The starting design is a 78-residue minibinder that lays two helices against a cyclase from Actinomycetes. The structures described here are computational predictions, and the outcomes come from evaluating their interfaces, so neither has been measured.

Target sequence: MRRTLIVARMNAEDSADVARIFADSDATELPRMIGVDRRTLFRFHGLYFHLVEADADITGDLYKARSHPLYQDINERLAEFISPFDPGWREPKDAMAETFYSWSAT

Starting design: MTKAELRREIQASLSGMRRNRARYLQMFADLRALIANAAGEEDRAKFQKMYRNLELNAQEFQFLFRRRQRKLREALAQ

This is the structural model for those sequences.
């Protein structure tokens, strides 16, 4: 199991719209193309946390999917609600949190 | 989509755009302060690069918003 945590900014008022956008996209083939097994969205005081769980690192398949119409559609829809946490952001990897500790009971 | 659903999406897009634009404006203001108060040239250059990147992000945001609104309004007119 590999986890990718994406961090960005979102107004709390927009969380229902963002959830609907992901629900629409998750009904397409896009999650399978990227290799997403589970998606969980969190909000906290103007912050947006997006946890992706997969069997393998999704970064390569995510970058390949960026030219696909399904990806471009959700990216366009999200752009009105989600903004970079780091103003220097240029690409998806720049929003991915760095893992610095892991532990599991199993 | 029904016309009622399209009108709702148009309004949601506008509301999100207004709030998101306000956030971009705040990020620009914060970077201007960091540049003005930078302790040295290395920090100032770093913040200036972030400012240029934020300009590109803001341009993309506006482009995508305008395209989304156009698509929704064209669909409503059908």
């Amino acid at each position: 199991m590999r986890r990718t945590l994406i961090v960005a900014r979102m107004n709390a008022e927009d969380s229902a719209d963002v959830a609907r956008i992901f629900a629409d996209s998750d009904a397409t083939e896009l999650p399978r193309m990227i290799g997403v097994d589970r998606r969980t969205l969190f909000r906290f005081h103007g912050l947006y946390f997006h946890l992706v769980e997969a069997d393998a690192d999704i970064t390569g398949d995510l970058y390949k999917a960026r030219s696909h119409p399904l990806y471009q559609d959700i990216n366009e829809r999200l752009a009105e609600f989600i903004s970079p946490f780091d103003p220097g952001w240029r690409e998806p990897k720049d929003a991915m949190a760095e893992t610095f500790y892991s532990w599991s009971a199993t | 989509m029904t016309k009622a659903e399209l009108r709702r999406e148009i309004q949601a897009s506008l509301s999100g755009m207004r709030r998101n634009r306000a956030r971009y404006l705040q990020m620009f203001a914060d970077l201007r302060a960091l540049i003005a108060n930078a302790a040295g040239e290395e920090d100032r250059a770093k913040f200036q690069k972030m400012y240029r990147n934020l300009e590109l992000n803001a341009q993309e945001f506006q482009f995508l918003f305008r395209r989304r609104q156009r698509k929704l309004r064209e669909a409503l007119a059908q």

The binder's first helix runs past the target's N-terminal region, with N20 reaching the backbone of target A79 and the nearby S83. The second helix follows the target's loop from P87 to R90, then meets a helix bearing the acidic E76 and E80. All substitutions are in the binder.

L31V renders the binder more potent in its predicted binding. Leucine and valine both rest against target P87, at one end of the interface. The shorter side chain may fit the proline ring more comfortably, though the contacts show no clear reason for the gain. This candidate becomes the working design.

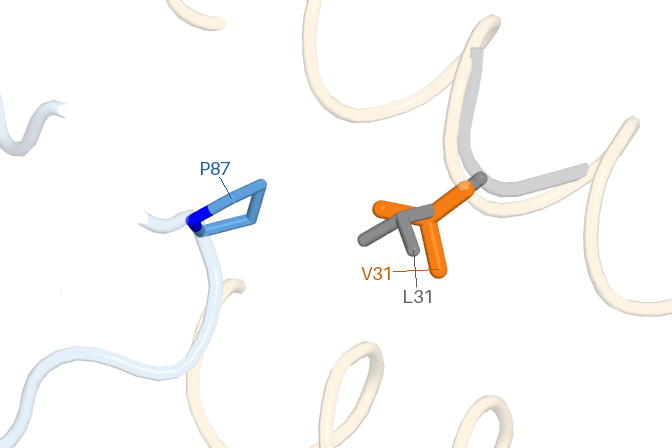
L31V beside target P87, with the old side chain in gray, the new one in orange and the target in blue. Only one of the repeated predictions is pictured each time, with dashes for its possible hydrogen bonds; some don't hold up in repeat predictions, and the text doesn't count them.

Introduced together, A12I and F65H give an improved predicted affinity. In the first helix, alanine only grazes target D17, R20 and F81, whereas isoleucine settles against D17 and F81. In the second, histidine keeps phenylalanine's contact with target E80 and adds a hydrogen bond to it. Either the fuller packing or the polar pairing could outweigh the loss of binder E9's salt bridge to target R77. Both substitutions are carried forward.

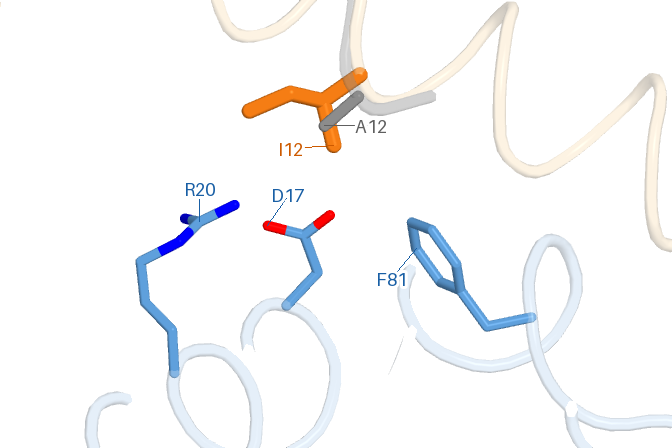
A12I with target D17, R20 and F81.

Next comes M27L, and predicted affinity worsens. This first-helix methionine touches target P87, while leucine lies against R9 instead. Methionine's flexible, unbranched chain may be easier to accommodate here, but the change of partner alone is not a clear explanation. The working design keeps M27.

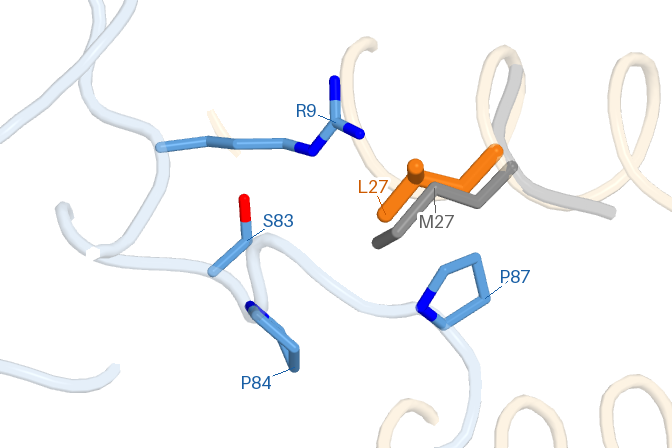
M27L with target R9, S83, P84 and P87.

With N53Y and L64D, the complex is predicted to form far less readily. Tyrosine still lies against target G88 and R90 but gives up the hydrogen bond to the G88 backbone, and nearby binder N57 loses its bonds to P87 and R90. Further along the second helix, aspartate loses leucine's contact with target E76, plausibly because the carboxylates repel. Either substitution could be responsible, and neither is kept.

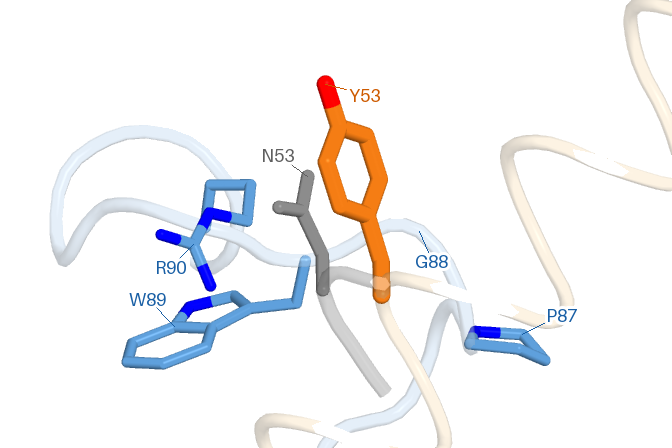
N53Y with target P87, G88, W89 and R90.

For predicted binding, N57D is very harmful. From the second helix, asparagine hydrogen-bonds to target R90 and to the backbone of P87 and W89. Aspartate touches P84 and W89 but makes none of those bonds. The side chains are nearly the same size, so the likely cause is chemical: a carboxylate cannot donate to a backbone carbonyl, and its charge is costly to bury. N57 stays.

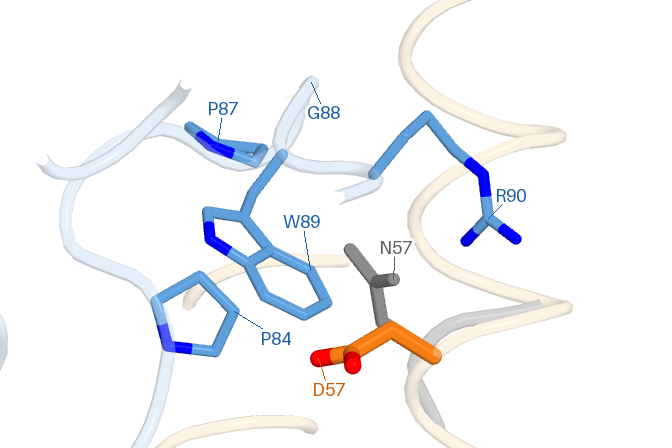
N57D with target P84 and the loop from P87 to R90.

A29E leaves the binder about as potent as before in the prediction. Neither residue at this first-helix position holds a lasting contact with the target, which probably explains why the added charge is tolerated. Binder R23 picks up a hydrogen bond to target S83 without evident benefit, and the substitution is not kept.

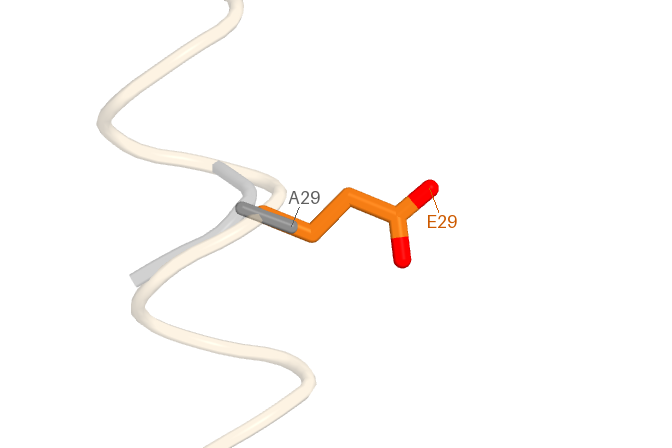
A29E, with no target residue close enough to be drawn.

Introduced as a pair, N57Q and L64H severely compromise predicted affinity. Glutamine preserves the bonds to the backbone of target P87 and W89 but loses the one to R90, while histidine touches E76 and A79 just as leucine does. Binder M27 and M50 both come away from target P87. The longer amide may shift the binder against the loop, though a poor fit of histidine could also contribute. The pair is set aside.

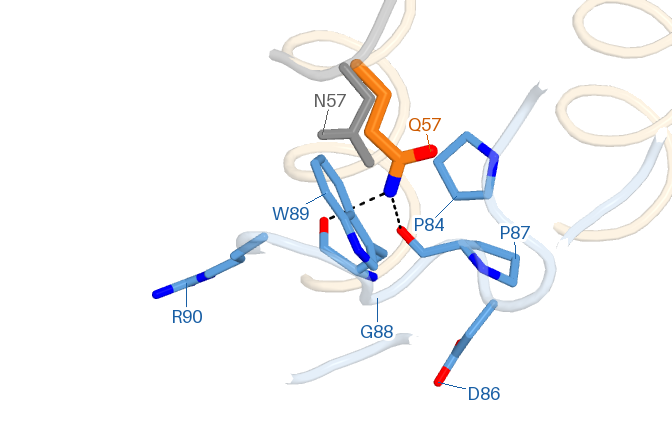
N57Q with target P84 and the loop from D86 to R90.

The next candidate is N20I, and predicted affinity is much worse. In the working design, this asparagine hydrogen-bonds to target S83 and to the backbone of A79 and I82. Isoleucine fits against E80 through S83 without bonding to any of them, and binder I12, Y24 and R68 each lose some packing. Hydrophobic contact seems a poor exchange where the target offers polar groups in need of partners. N20 is retained.

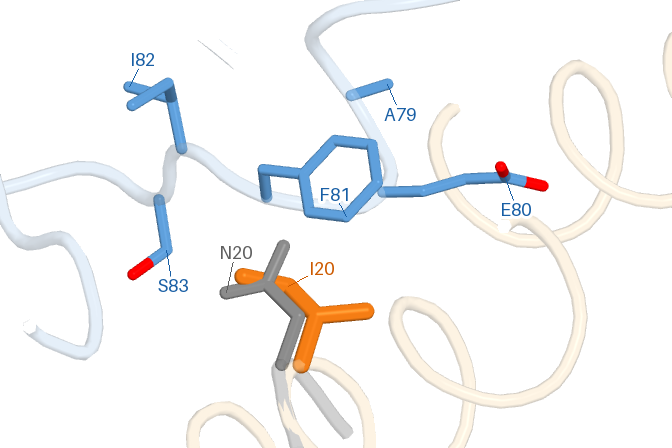
N20I with target A79, E80, F81, I82 and S83.

Upon N53H, the modelled complex forms about as readily. Histidine reproduces asparagine's hydrogen bond to the backbone of target G88 and its packing against G88 and R90. A ring can therefore fit here, at least a small polar one. With no clear gain, the working design keeps N53.

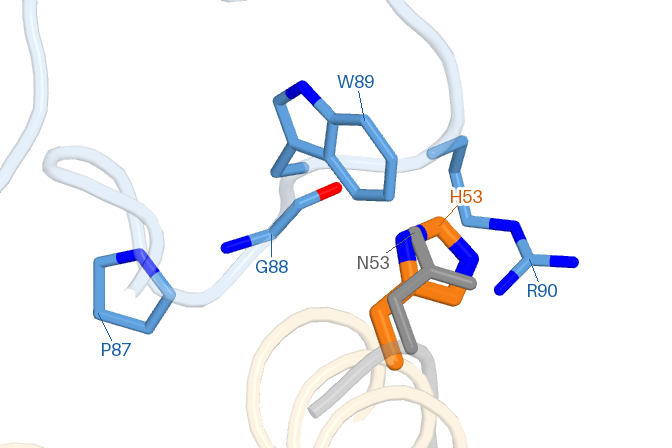
N53H with target P87, G88, W89 and R90.

For binding to the target, N57W is predicted to be very damaging. Tryptophan spreads across target P84, W89 and R90 and keeps a bond to the W89 backbone, but the bonds to P87 and R90 disappear. Binder M50 and L54 also lose their packing on P87, which suggests that the indole is too bulky for the loop to seat closely. It is not carried forward.

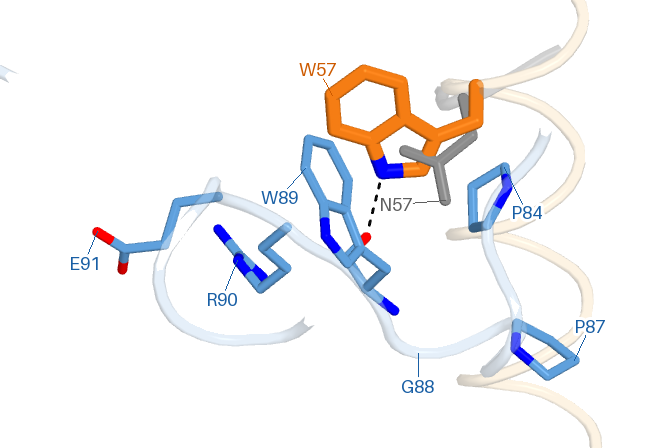
N57W with target P84 and residues P87 through E91.

M50Q and N53D together make the binder neither clearly more nor less potent in the prediction. Glutamine, in the second helix, takes over methionine's contact with target P87. Aspartate stays against G88 and R90 without the backbone hydrogen bond. That bond may be dispensable, or a negative charge near R90 may compensate, as might the glutamine. The working design is unchanged.

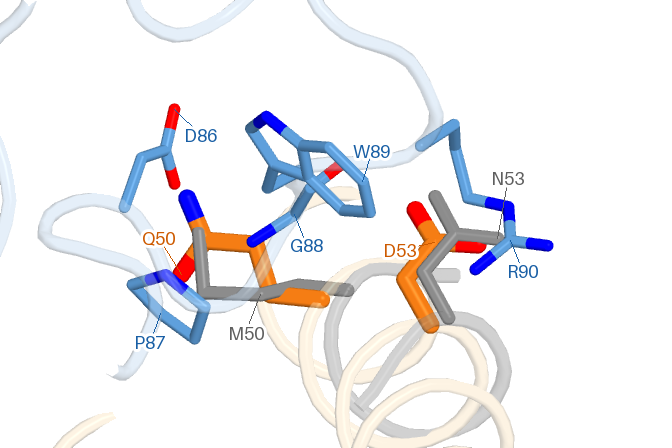
N53D and M50Q with the target loop from D86 to R90.

Introducing N20V and H65D gives a greatly reduced predicted affinity. The binder cannot be placed reliably on the target, so there are no new contacts to interpret. On chemical grounds, valine cannot make asparagine's side-chain hydrogen bonds, and aspartate would put a like charge where histidine bonds to target E80. Either could matter, and both are dropped.

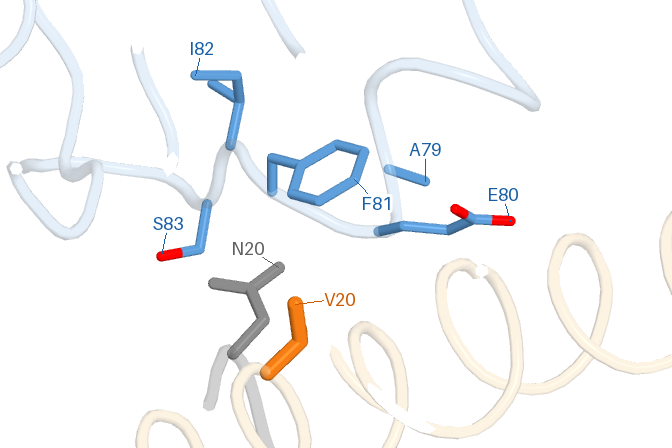
N20V with target residues A79 through S83.

Then come N53F and R67K, with a fall in predicted affinity. Lysine, in the second helix, preserves arginine's packing and salt bridge with target E76. Phenylalanine touches G88 and R90 but loses the backbone bond, and target R90 loses both its contact with binder L56 and its hydrogen bond with N57. That last bond also disappears in the candidate carrying N53Y, so a large aromatic at 53 may disturb its neighbours, although neither candidate isolates the effect. Neither substitution is adopted.

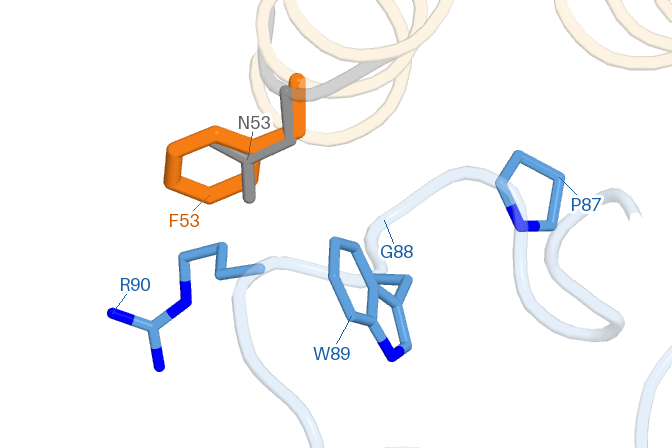
N53F with target P87, G88, W89 and R90.

Upon F61A, the complex is expected to form more readily. The second-helix phenylalanine lies against target A79 and E80, whereas alanine only brushes A79. Elsewhere, binder M17 gains contact with target E80, R23 bonds to S83 and N57 reaches P84, although N20 loses its bond to the I82 backbone. Removing the ring may let the surrounding residues settle better. F61A joins the working design.

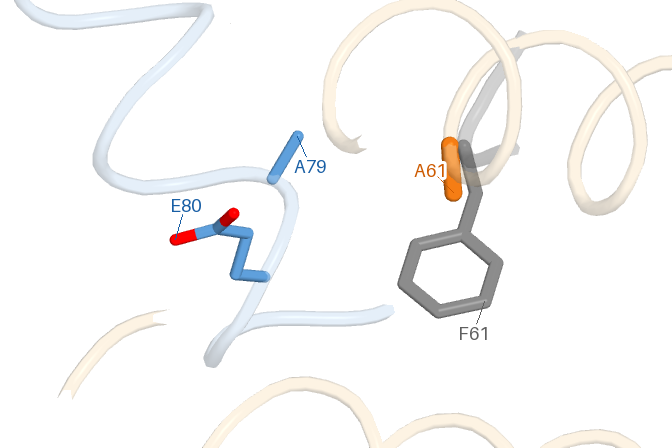
F61A with target A79 and E80.

For predicted binding, L54G with E74A is essentially inconsequential. Glycine loses leucine's packing on target P87 but keeps the main-chain hydrogen bond to it, which needs no side chain and may be the more useful contact. Position 74, near the end of the second helix, has no persistent contact either way. Some packing by binder M27, N57 and R68 also goes, at little apparent cost. The pair is not taken up.

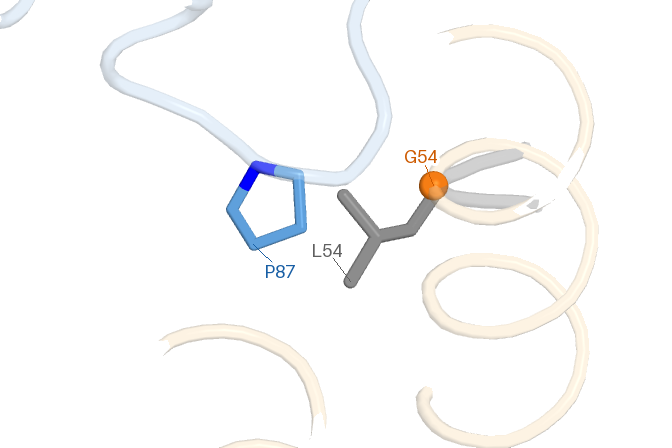
L54G beside target P87.

N20M renders the binder less potent in its predicted binding. Methionine lies along target E80 through S83 but gives up the hydrogen bond to the A79 backbone, and binder Y24 and N57 lose contact with target P84. As with isoleucine, added packing seems unable to replace the polar anchor. N20 stays.

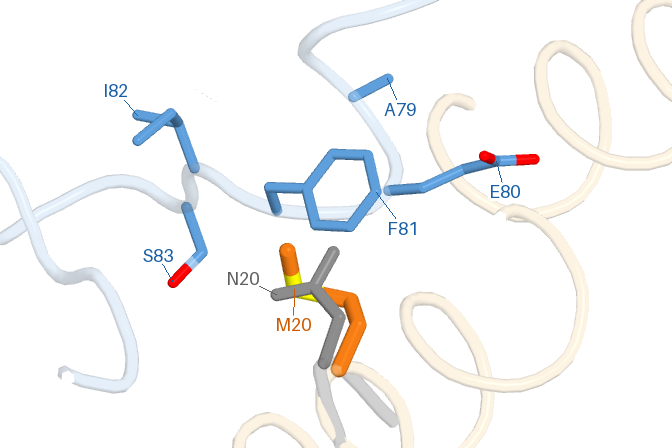
N20M with target A79, E80, F81, I82 and S83.

The best design overall carries A12I, L31V, F61A and F65H. It is predicted to bind far better than the starting design, and its interface is modelled with confidence.

Final design: MTKAELRREIQISLSGMRRNRARYLQMFADVRALIANAAGEEDRAKFQKMYRNLELNAQEAQFLHRRRQRKLREALAQ

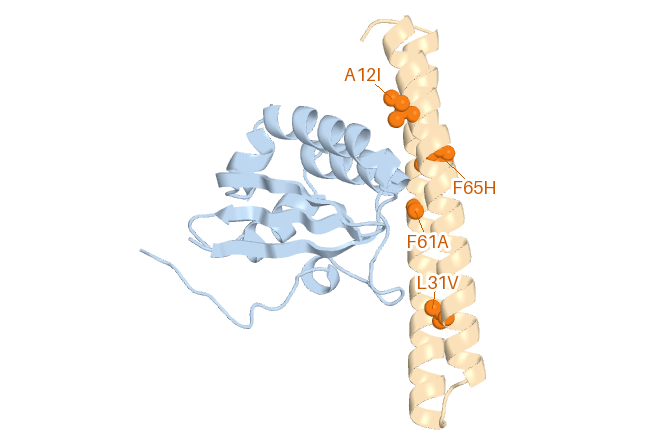
The whole final complex, with the target in pale blue, the binder in pale orange and the side chains that differ from the start as orange spheres.

Against this target, the predictions favor small, neutral amides facing the exposed backbone: binder N20 at target A79, and N57 at P87 and W89, with a further bond to R90. Around these anchors they favor modest hydrophobic side chains, with valine at 31 against target P87, methionine over leucine at 27, and alanine over phenylalanine at 61. Isoleucine at 12 against target F81 and histidine at 65 against E80 are favored as a pair. Basic residues at 67 and 71 complement target E76, though no candidate tests removing those charges.

Positions 29, 50, 54 and 74 appear tolerant of the substitutions tried, and 53 accepts smaller polar residues. The predictions argue most clearly against hydrophobic residues at 20 and against negative charge or extra bulk at 57. On weaker evidence, drawn only from paired substitutions, they also discourage large aromatics at 53, polar replacements for L64, and an acid at 65 facing target E80.